The target is a PTS EIIB type-1 domain-containing protein from Helcococcus: MFFELFGRKSIIEKINIADLVSSLGGKENILSHEICSSRIRITILKSSDFNEQMLKKCNLPGYSLPEDNKVHLIIGPDVSKFYEKLKCYI

The starting design is a 69-residue minibinder: SPADQVEMYTDEEIEEYGEWIDNMMKENGAETFEEYQNSEDWKHLSDDAKDFLIKVYERYLAVLARKNQ

Predicted starting complex, target first:
Amino acid sequence: MFFELFGRKSIIEKINIADLVSSLGGKENILSHEICSSRIRITILKSSDFNEQMLKKCNLPGYSLPEDNKVHLIIGPDVSKFYEKLKCYI
Amino acid sequence: SPADQVEMYTDEEIEEYGEWIDNMMKENGAETFEEYQNSEDWKHLSDDAKDFLIKVYERYLAVLARKNQ
Repeated sequence: MFFELFGRKSIIEKINIADLVSSLGGKENILSHEICSSRIRITILKSSDFNEQMLKKCNLPGYSLPEDNKVHLIIGPDVSKFYEKLKCYI
Repeated sequence: SPADQVEMYTDEEIEEYGEWIDNMMKENGAETFEEYQNSEDWKHLSDDAKDFLIKVYERYLAVLARKNQ
């Protein structure tokens, strides 16, 4: 199915947002979030509450860890639509 | 594979993905897609995502070349 990994609808629907938020240490651990054209940038309070192994299982296309307390989510060109869904959980 | 499915995308979809990749390159200070493939971002992309992005960006450059003729 050509929608399974990089079809816009398929990518967004496959991401487990509840597990994503848990991997960041829960919504209480999220200090800030912003969107840009390439990604969603999240700053967390306690880096010790970050669970990278759990993040790897959320079905994200990718992510980046530029600093201990920063997690960037790599989604695709539909990043704005995903951000609207994510904001309902954080 | 996701890369094999790229042939089904329209030129408009390819341009949208390509522009998104260009923004990823700018975020990382990469001037070429080859430089981006050496970035920290690339390390955390899934293998399927890597293959998909390579195929899409090849198509994107071809689409841009046609539009500049």

On the target, the site includes basic R8, R39 and R41, a loop carrying S37 and S38, the stretch from P61 to S64, and a mostly nonpolar patch at I74, G76 and P77. All structures and binding effects here are computed, not measured, and may be mistaken. Each mutant is built on and compared with the incumbent, the best design so far.

## Mutant 1

Binder loop residue L45 grazes target P61, G62 and I74, while L53 has no stable contact. What are L45->M and L53->I likely to do to binding?

They are predicted to enhance it, and both carry forward. M45 settles against target I74, so methionine may fit better there, though either edit could contribute.

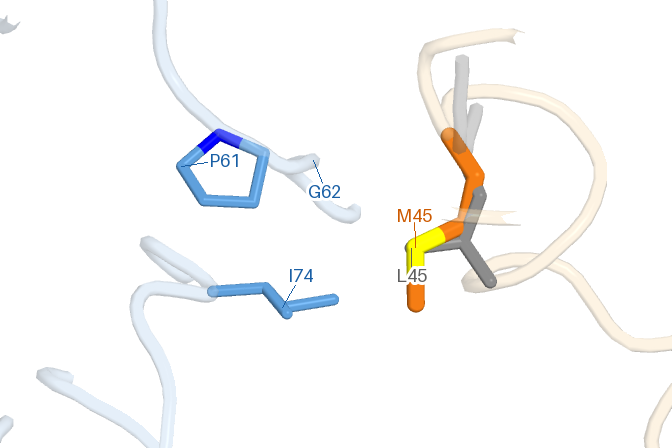
L45->M near target P61, G62 and I74, with the old side chain gray, the new one orange and target residues blue. In every panel, a dashed line is a polar contact in that particular model; the text counts only contacts that most of the models share.

## Mutant 2

Binder M8 has no steady partner; E16 pairs with target R8 and rests on P77, near the like charge of D78. How do M8->P and E16->D alter recognition?

Predicted recognition is about the same, so the incumbent stays. The shorter D16 gives up the salt bridge, but binder E13 takes over target R8, perhaps compensating.

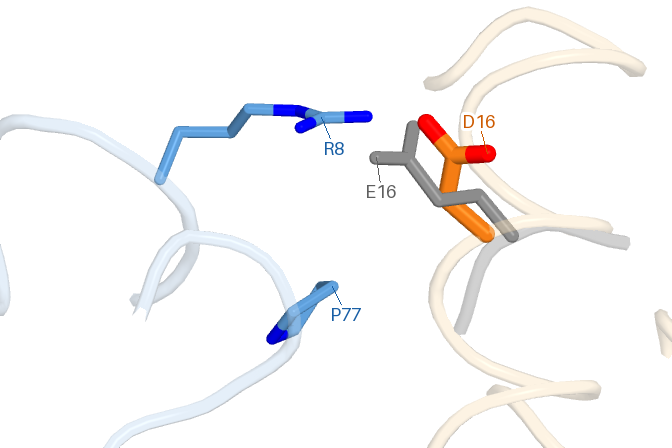
E16->D beside target R8 and P77.

## Mutant 3

In binder helix 4, D41 forms a salt bridge with target R39 and contacts S64 and I74; H44 packs and hydrogen-bonds with target Y63. Do D41->H and H44->Y hurt or help?

They hurt predicted binding and are dropped. The binder shifts, bringing Y44 to target L65 and P66. H41 merely leans on target R39, and losing that charge pair may be the cost.

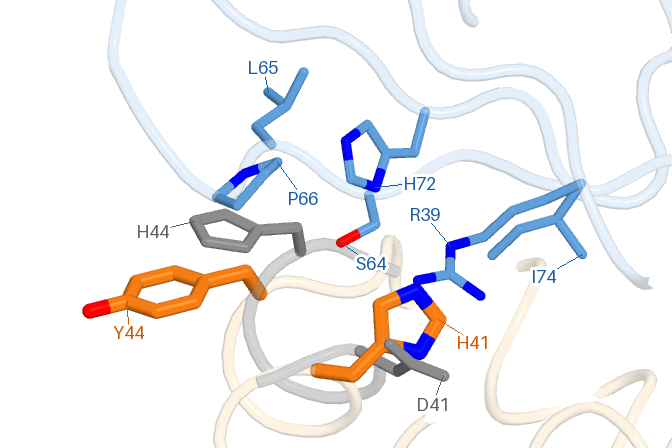
D41->H and H44->Y near target R39, L65 and P66, with the old binder overlaid on the new pose.

## Mutant 4

Binder H44 hydrogen-bonds to target Y63, and loop residue S46 to the backbone of target P61. Are H44->L and S46->A a good or bad idea for binding?

A bad one by prediction: binding drops sharply. In a shifted pose, L44 still meets target Y63 and A46 keeps its backbone bond. Neither new side chain can hydrogen-bond, which may explain the drop.

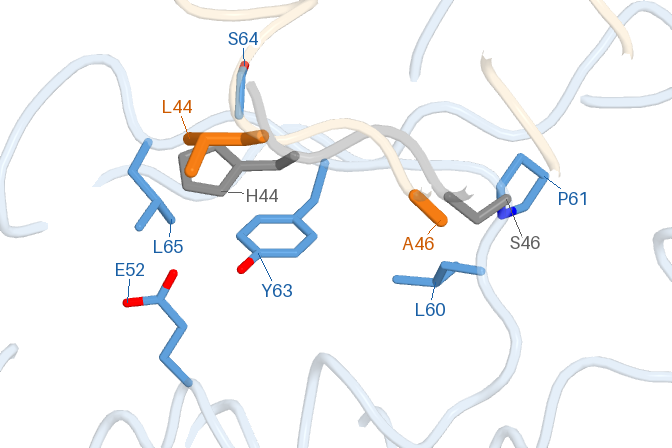
H44->L and S46->A beside target P61 and Y63.

## Mutant 5

Binder M24, in helix 2, lies against target S38 and I74, and binder M45 also covers I74. What do M24->Q and M45->Q do to affinity?

They greatly lower predicted affinity, and no reliable bound arrangement emerges. Glutamine is about as long as methionine, but its polar amide probably makes a poor partner for isoleucine.

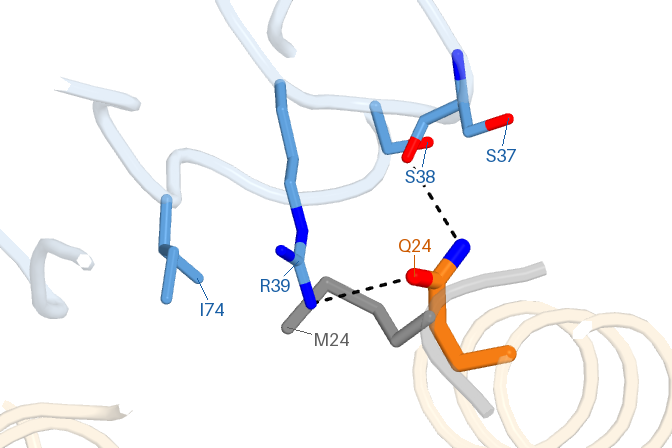
M24->Q with target S37, S38, R39 and I74.

## Mutant 6

Binder Q5 skims target F6 and G7. Binder W20 spans target S38, I74, G76 and P77, with hydrogen bonds to the target's backbone. What are Q5->F and W20->L likely to do?

Likely little: computed binding is similar, and neither is kept. The binder sits differently, with L20 on target S37 and S38 and F5 on target I11. The new packing may offset losing tryptophan.

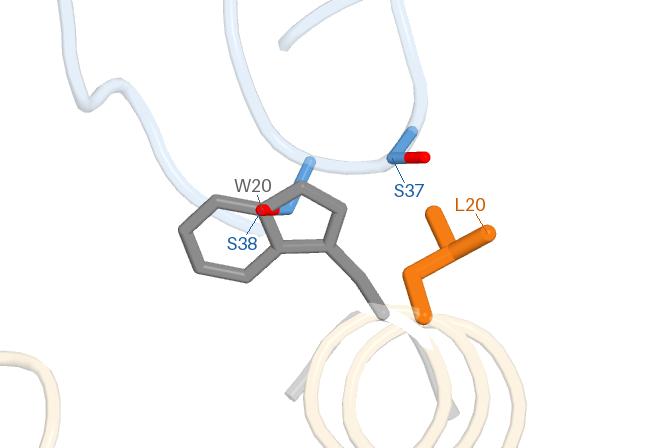
W20->L near target S37 and S38, with the old binder overlaid on the new pose.

## Mutant 7

Binder E16 contacts target R8 and P77 near acidic D78, while M24 covers target S38 and I74. How do E16->Y and M24->L alter recognition?

Modelled recognition improves, and both join the incumbent. Y16 rests on target P77, L24 preserves methionine's contacts, and binder E13 picks up target R8. A neutral ring may suit the proline while easing repulsion from D78, but neither edit is tested alone.

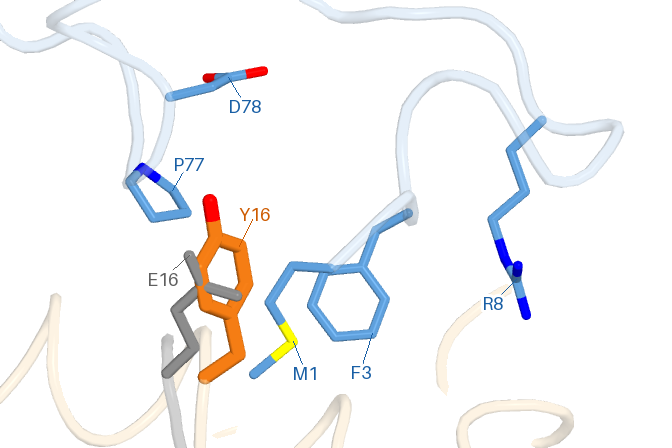
E16->Y among target R8, P77 and D78.

## Mutant 8

Binder E12 makes no lasting contact, and M45 sits against target I74. Do E12->D and M45->E hurt or help?

They are predicted to hurt badly, and the binder cannot be placed with confidence. The likelier culprit is E45, since burying a charge against a hydrocarbon side chain is costly.

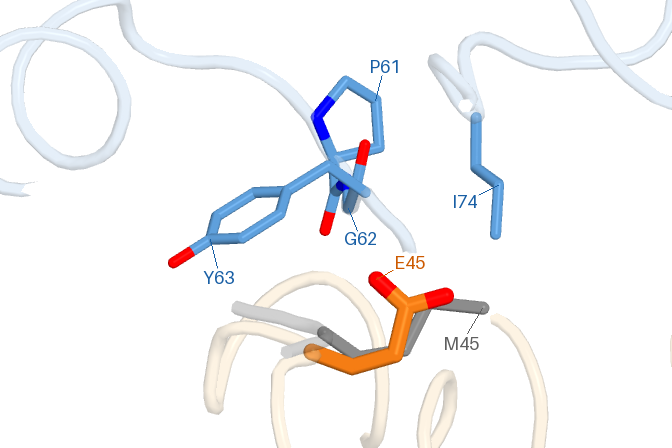
M45->E near target P61, G62, Y63 and I74, with the mutant overlaid on the earlier pose.

## Mutant 9

Binder E12 lacks a steady partner, whereas H44 packs and hydrogen-bonds with target Y63. Are E12->Q and H44->M a good idea?

No, predicted binding falls steeply. Q12 reaches target M1. M44 stays against target Y63 without the hydrogen bond, and binder D41 loses its bond to target S64, suggesting that histidine supports a small polar network.

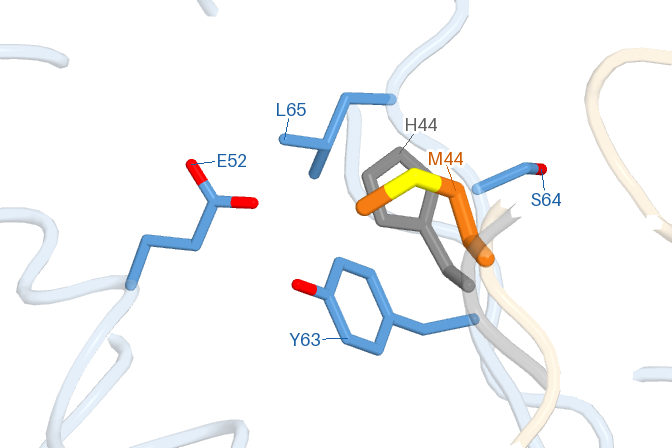
H44->M beside target Y63, S64 and L65.

## Mutant 10

Binder E13, in helix 2, forms a salt bridge with target R8. What does E13->Y do to affinity?

It leaves expected affinity about unchanged and is not kept. Y13 only brushes target F6 and R8, and binder Y9 slips off that arginine. The salt bridge seems to contribute little.

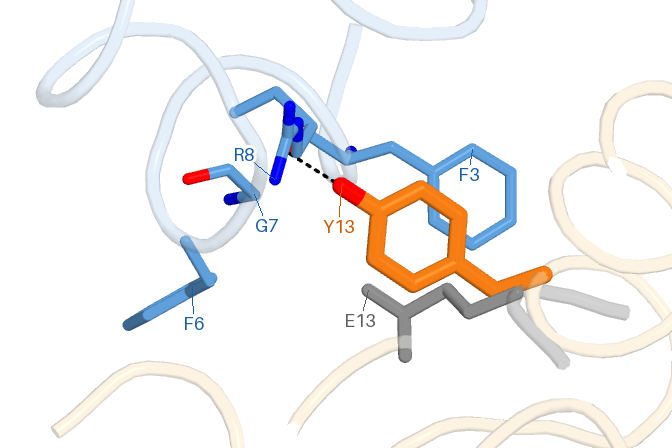
E13->Y near target F6, G7 and R8.

## Mutant 11

Binder E27, in helix 2, pairs with target R39 and R41 and hydrogen-bonds to S38; H44 holds target Y63. What are E27->N and H44->D likely to do?

They are predicted to diminish binding greatly. N27 finds no stable partner, D44 bonds to target S64 only through its backbone, and the shifted binder lifts L24 off the target. Either edit could be responsible.

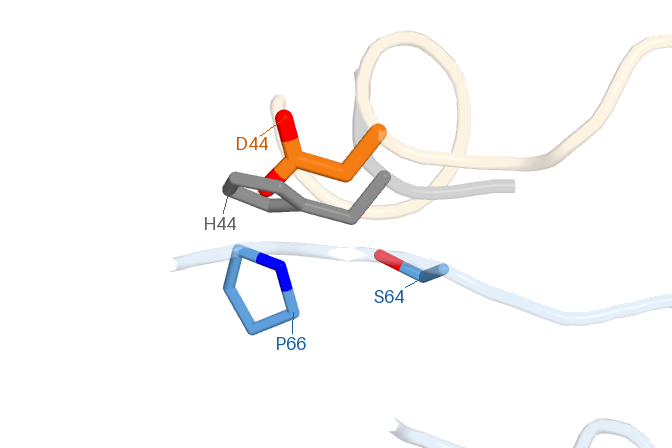
H44->D near target S64 and P66, with the old binder overlaid on the new pose.

## Mutant 12

Binder loop residue Y9 leans on target R8, and Y16 on target P77. How do Y9->R and Y16->F alter recognition?

Computed recognition hardly moves, and the incumbent stands. R9 grazes target F3 and E4. F16 still covers target P77, suggesting that the ring can do this job without a hydroxyl.

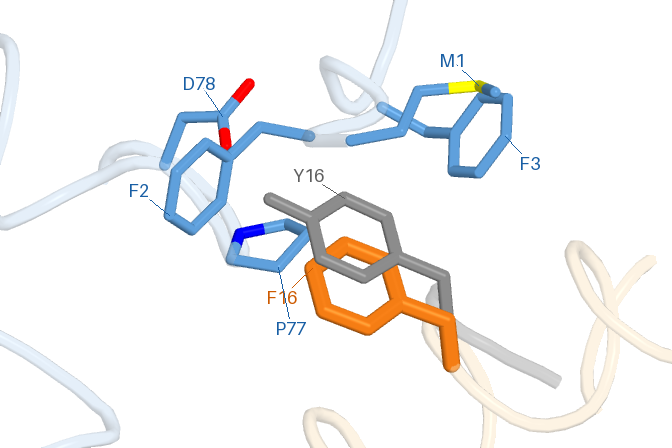
Y16->F near target F3, P77 and D78.

## Mutant 13

Binder E27 engages target S38, R39 and R41, while S46 bonds to the backbone of target P61. Do E27->Q and S46->D hurt or help?

They hurt predicted binding severely. Q27 bonds to target S37, D46 moves to target G62 and Y63, and binder L24 loses its packing as the pose shifts. Removing one charge or adding the other may unsettle the fit.

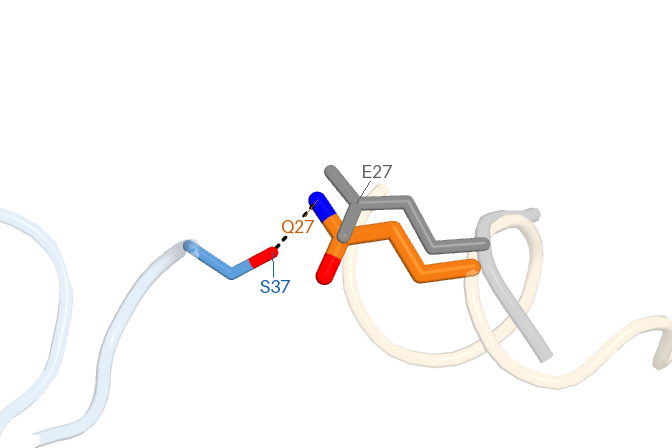
E27->Q beside target S37, with the old binder overlaid on the new pose.

## Mutant 14

Binder D41 pairs with target R39, hydrogen-bonds to S64 and touches I74. Is D41->L a good or bad idea?

A bad one, with a large predicted drop in binding. L41 lies against target S64 and I74 but cannot pair with R39, and binder H44 loses its hydrogen bond to target Y63. This lone edit suggests that packing cannot replace the carboxylate.

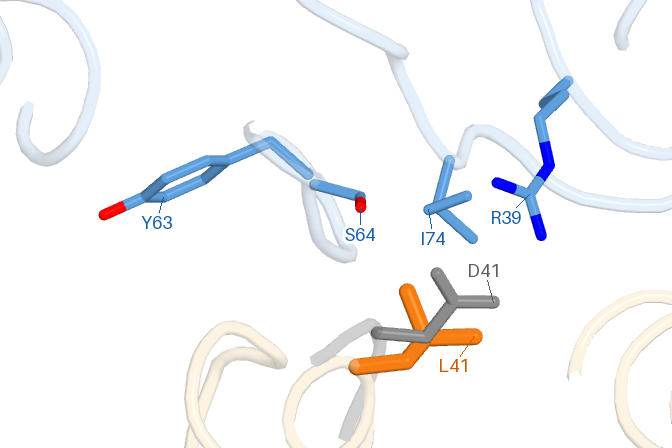
D41->L among target R39, Y63, S64 and I74.

## Mutant 15

Binder E13 and D41 form salt bridges with target R8 and R39, respectively. What do E13->K and D41->A do to affinity?

They lower modelled affinity sharply. Both bridges vanish, and A41 scarcely reaches the target. Since position 13 tolerates losing its acid in mutant 10, the loss of D41 probably matters more.

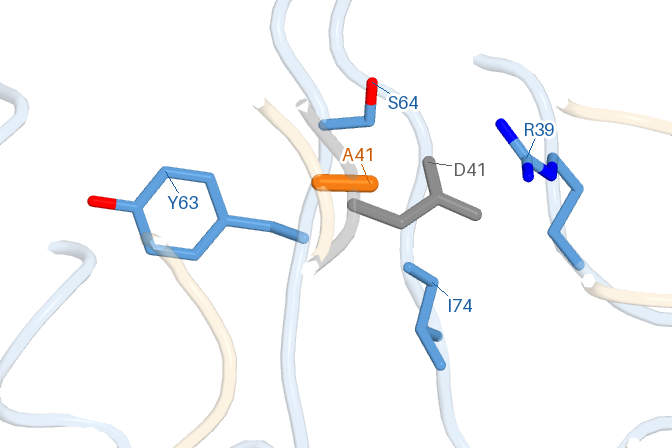
D41->A among target R39, Y63, S64 and I74.

## Mutant 16

Binder Y9 rests against target R8. What is Y9->F, which removes a hydroxyl, likely to do to binding?

It is predicted to enhance it greatly, making this the incumbent. F9 moves onto target I11, plausibly a better partner for a wholly nonpolar ring. The pose shifts: binder P2 meets target N59, L60 and P61, while binder E27 loses its salt bridges and L24 leaves target I74. Mutant 11 gains the same P2 contacts, so they alone do not explain the improvement.

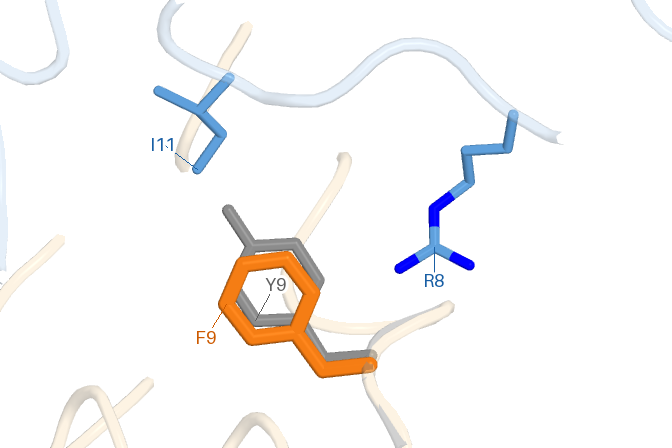
Y9->F near target R8 and I11, with the old binder overlaid on the new pose.

## Mutant 17

Binder Y16 now covers target P77 and hydrogen-bonds to D78; Y17 lies across target I11, G76 and P77. How do Y16->G and Y17->E alter recognition?

Predicted recognition becomes much worse. G16 loses contact, and the pose shifts again. E17 pairs with target R8 and still touches P77, apparently too little to replace two rings. Glycine may also weaken the helix.

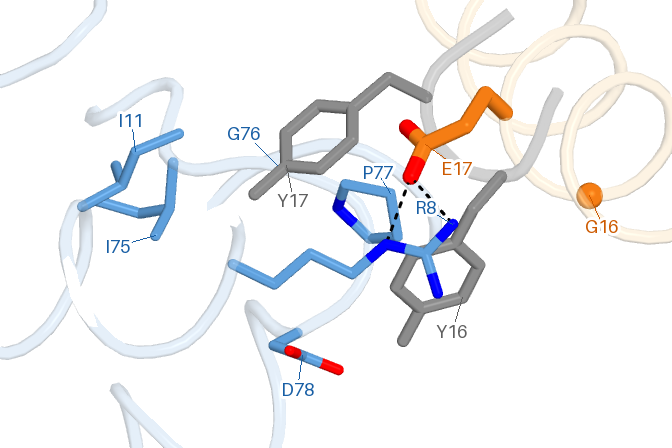
Y16->G and Y17->E near target R8, I11, P77 and D78.

## What the target wants

The best design overall is mutant 16, predicted to bind far better than the start. It carries Y9->F, E16->Y, M24->L, L45->M and L53->I.

Its sequence is: SPADQVEMFTDEEIEYYGEWIDNLMKENGAETFEEYQNSEDWKHMSDDAKDFIIKVYERYLAVLARKNQ

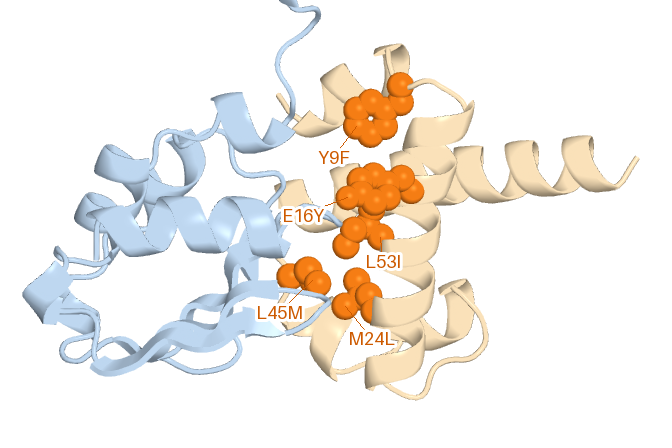
The final complex, with the target pale blue, the binder pale orange and side chains that differ from the start as orange spheres.

The predictions favor an aromatic binder face over target I11, I74, G76 and P77. Phenylalanine at binder position 9 has the clearest support, with rings at 16 and 17 beside it. Binder W20 spans much of this patch, although leucine is tolerated there alongside Q5->F. Nonpolar side chains are favored at binder positions 24 and 45, with leucine against target S38 and methionine against target I74.

Among polar binder residues, the predictions most clearly favor D41, opposite target R39. They also favor keeping H44 and S46, which finally bond along target Y63 to L65, and E27, which bonds to target S37 and S38, though that evidence comes from paired edits. Binder E13's salt bridge appears optional.

The predictions argue against putting polar or charged side chains at binder position 45, stripping the rings from 16 and 17 together, or trading the polar groups at 41 and 44 for nonpolar packing.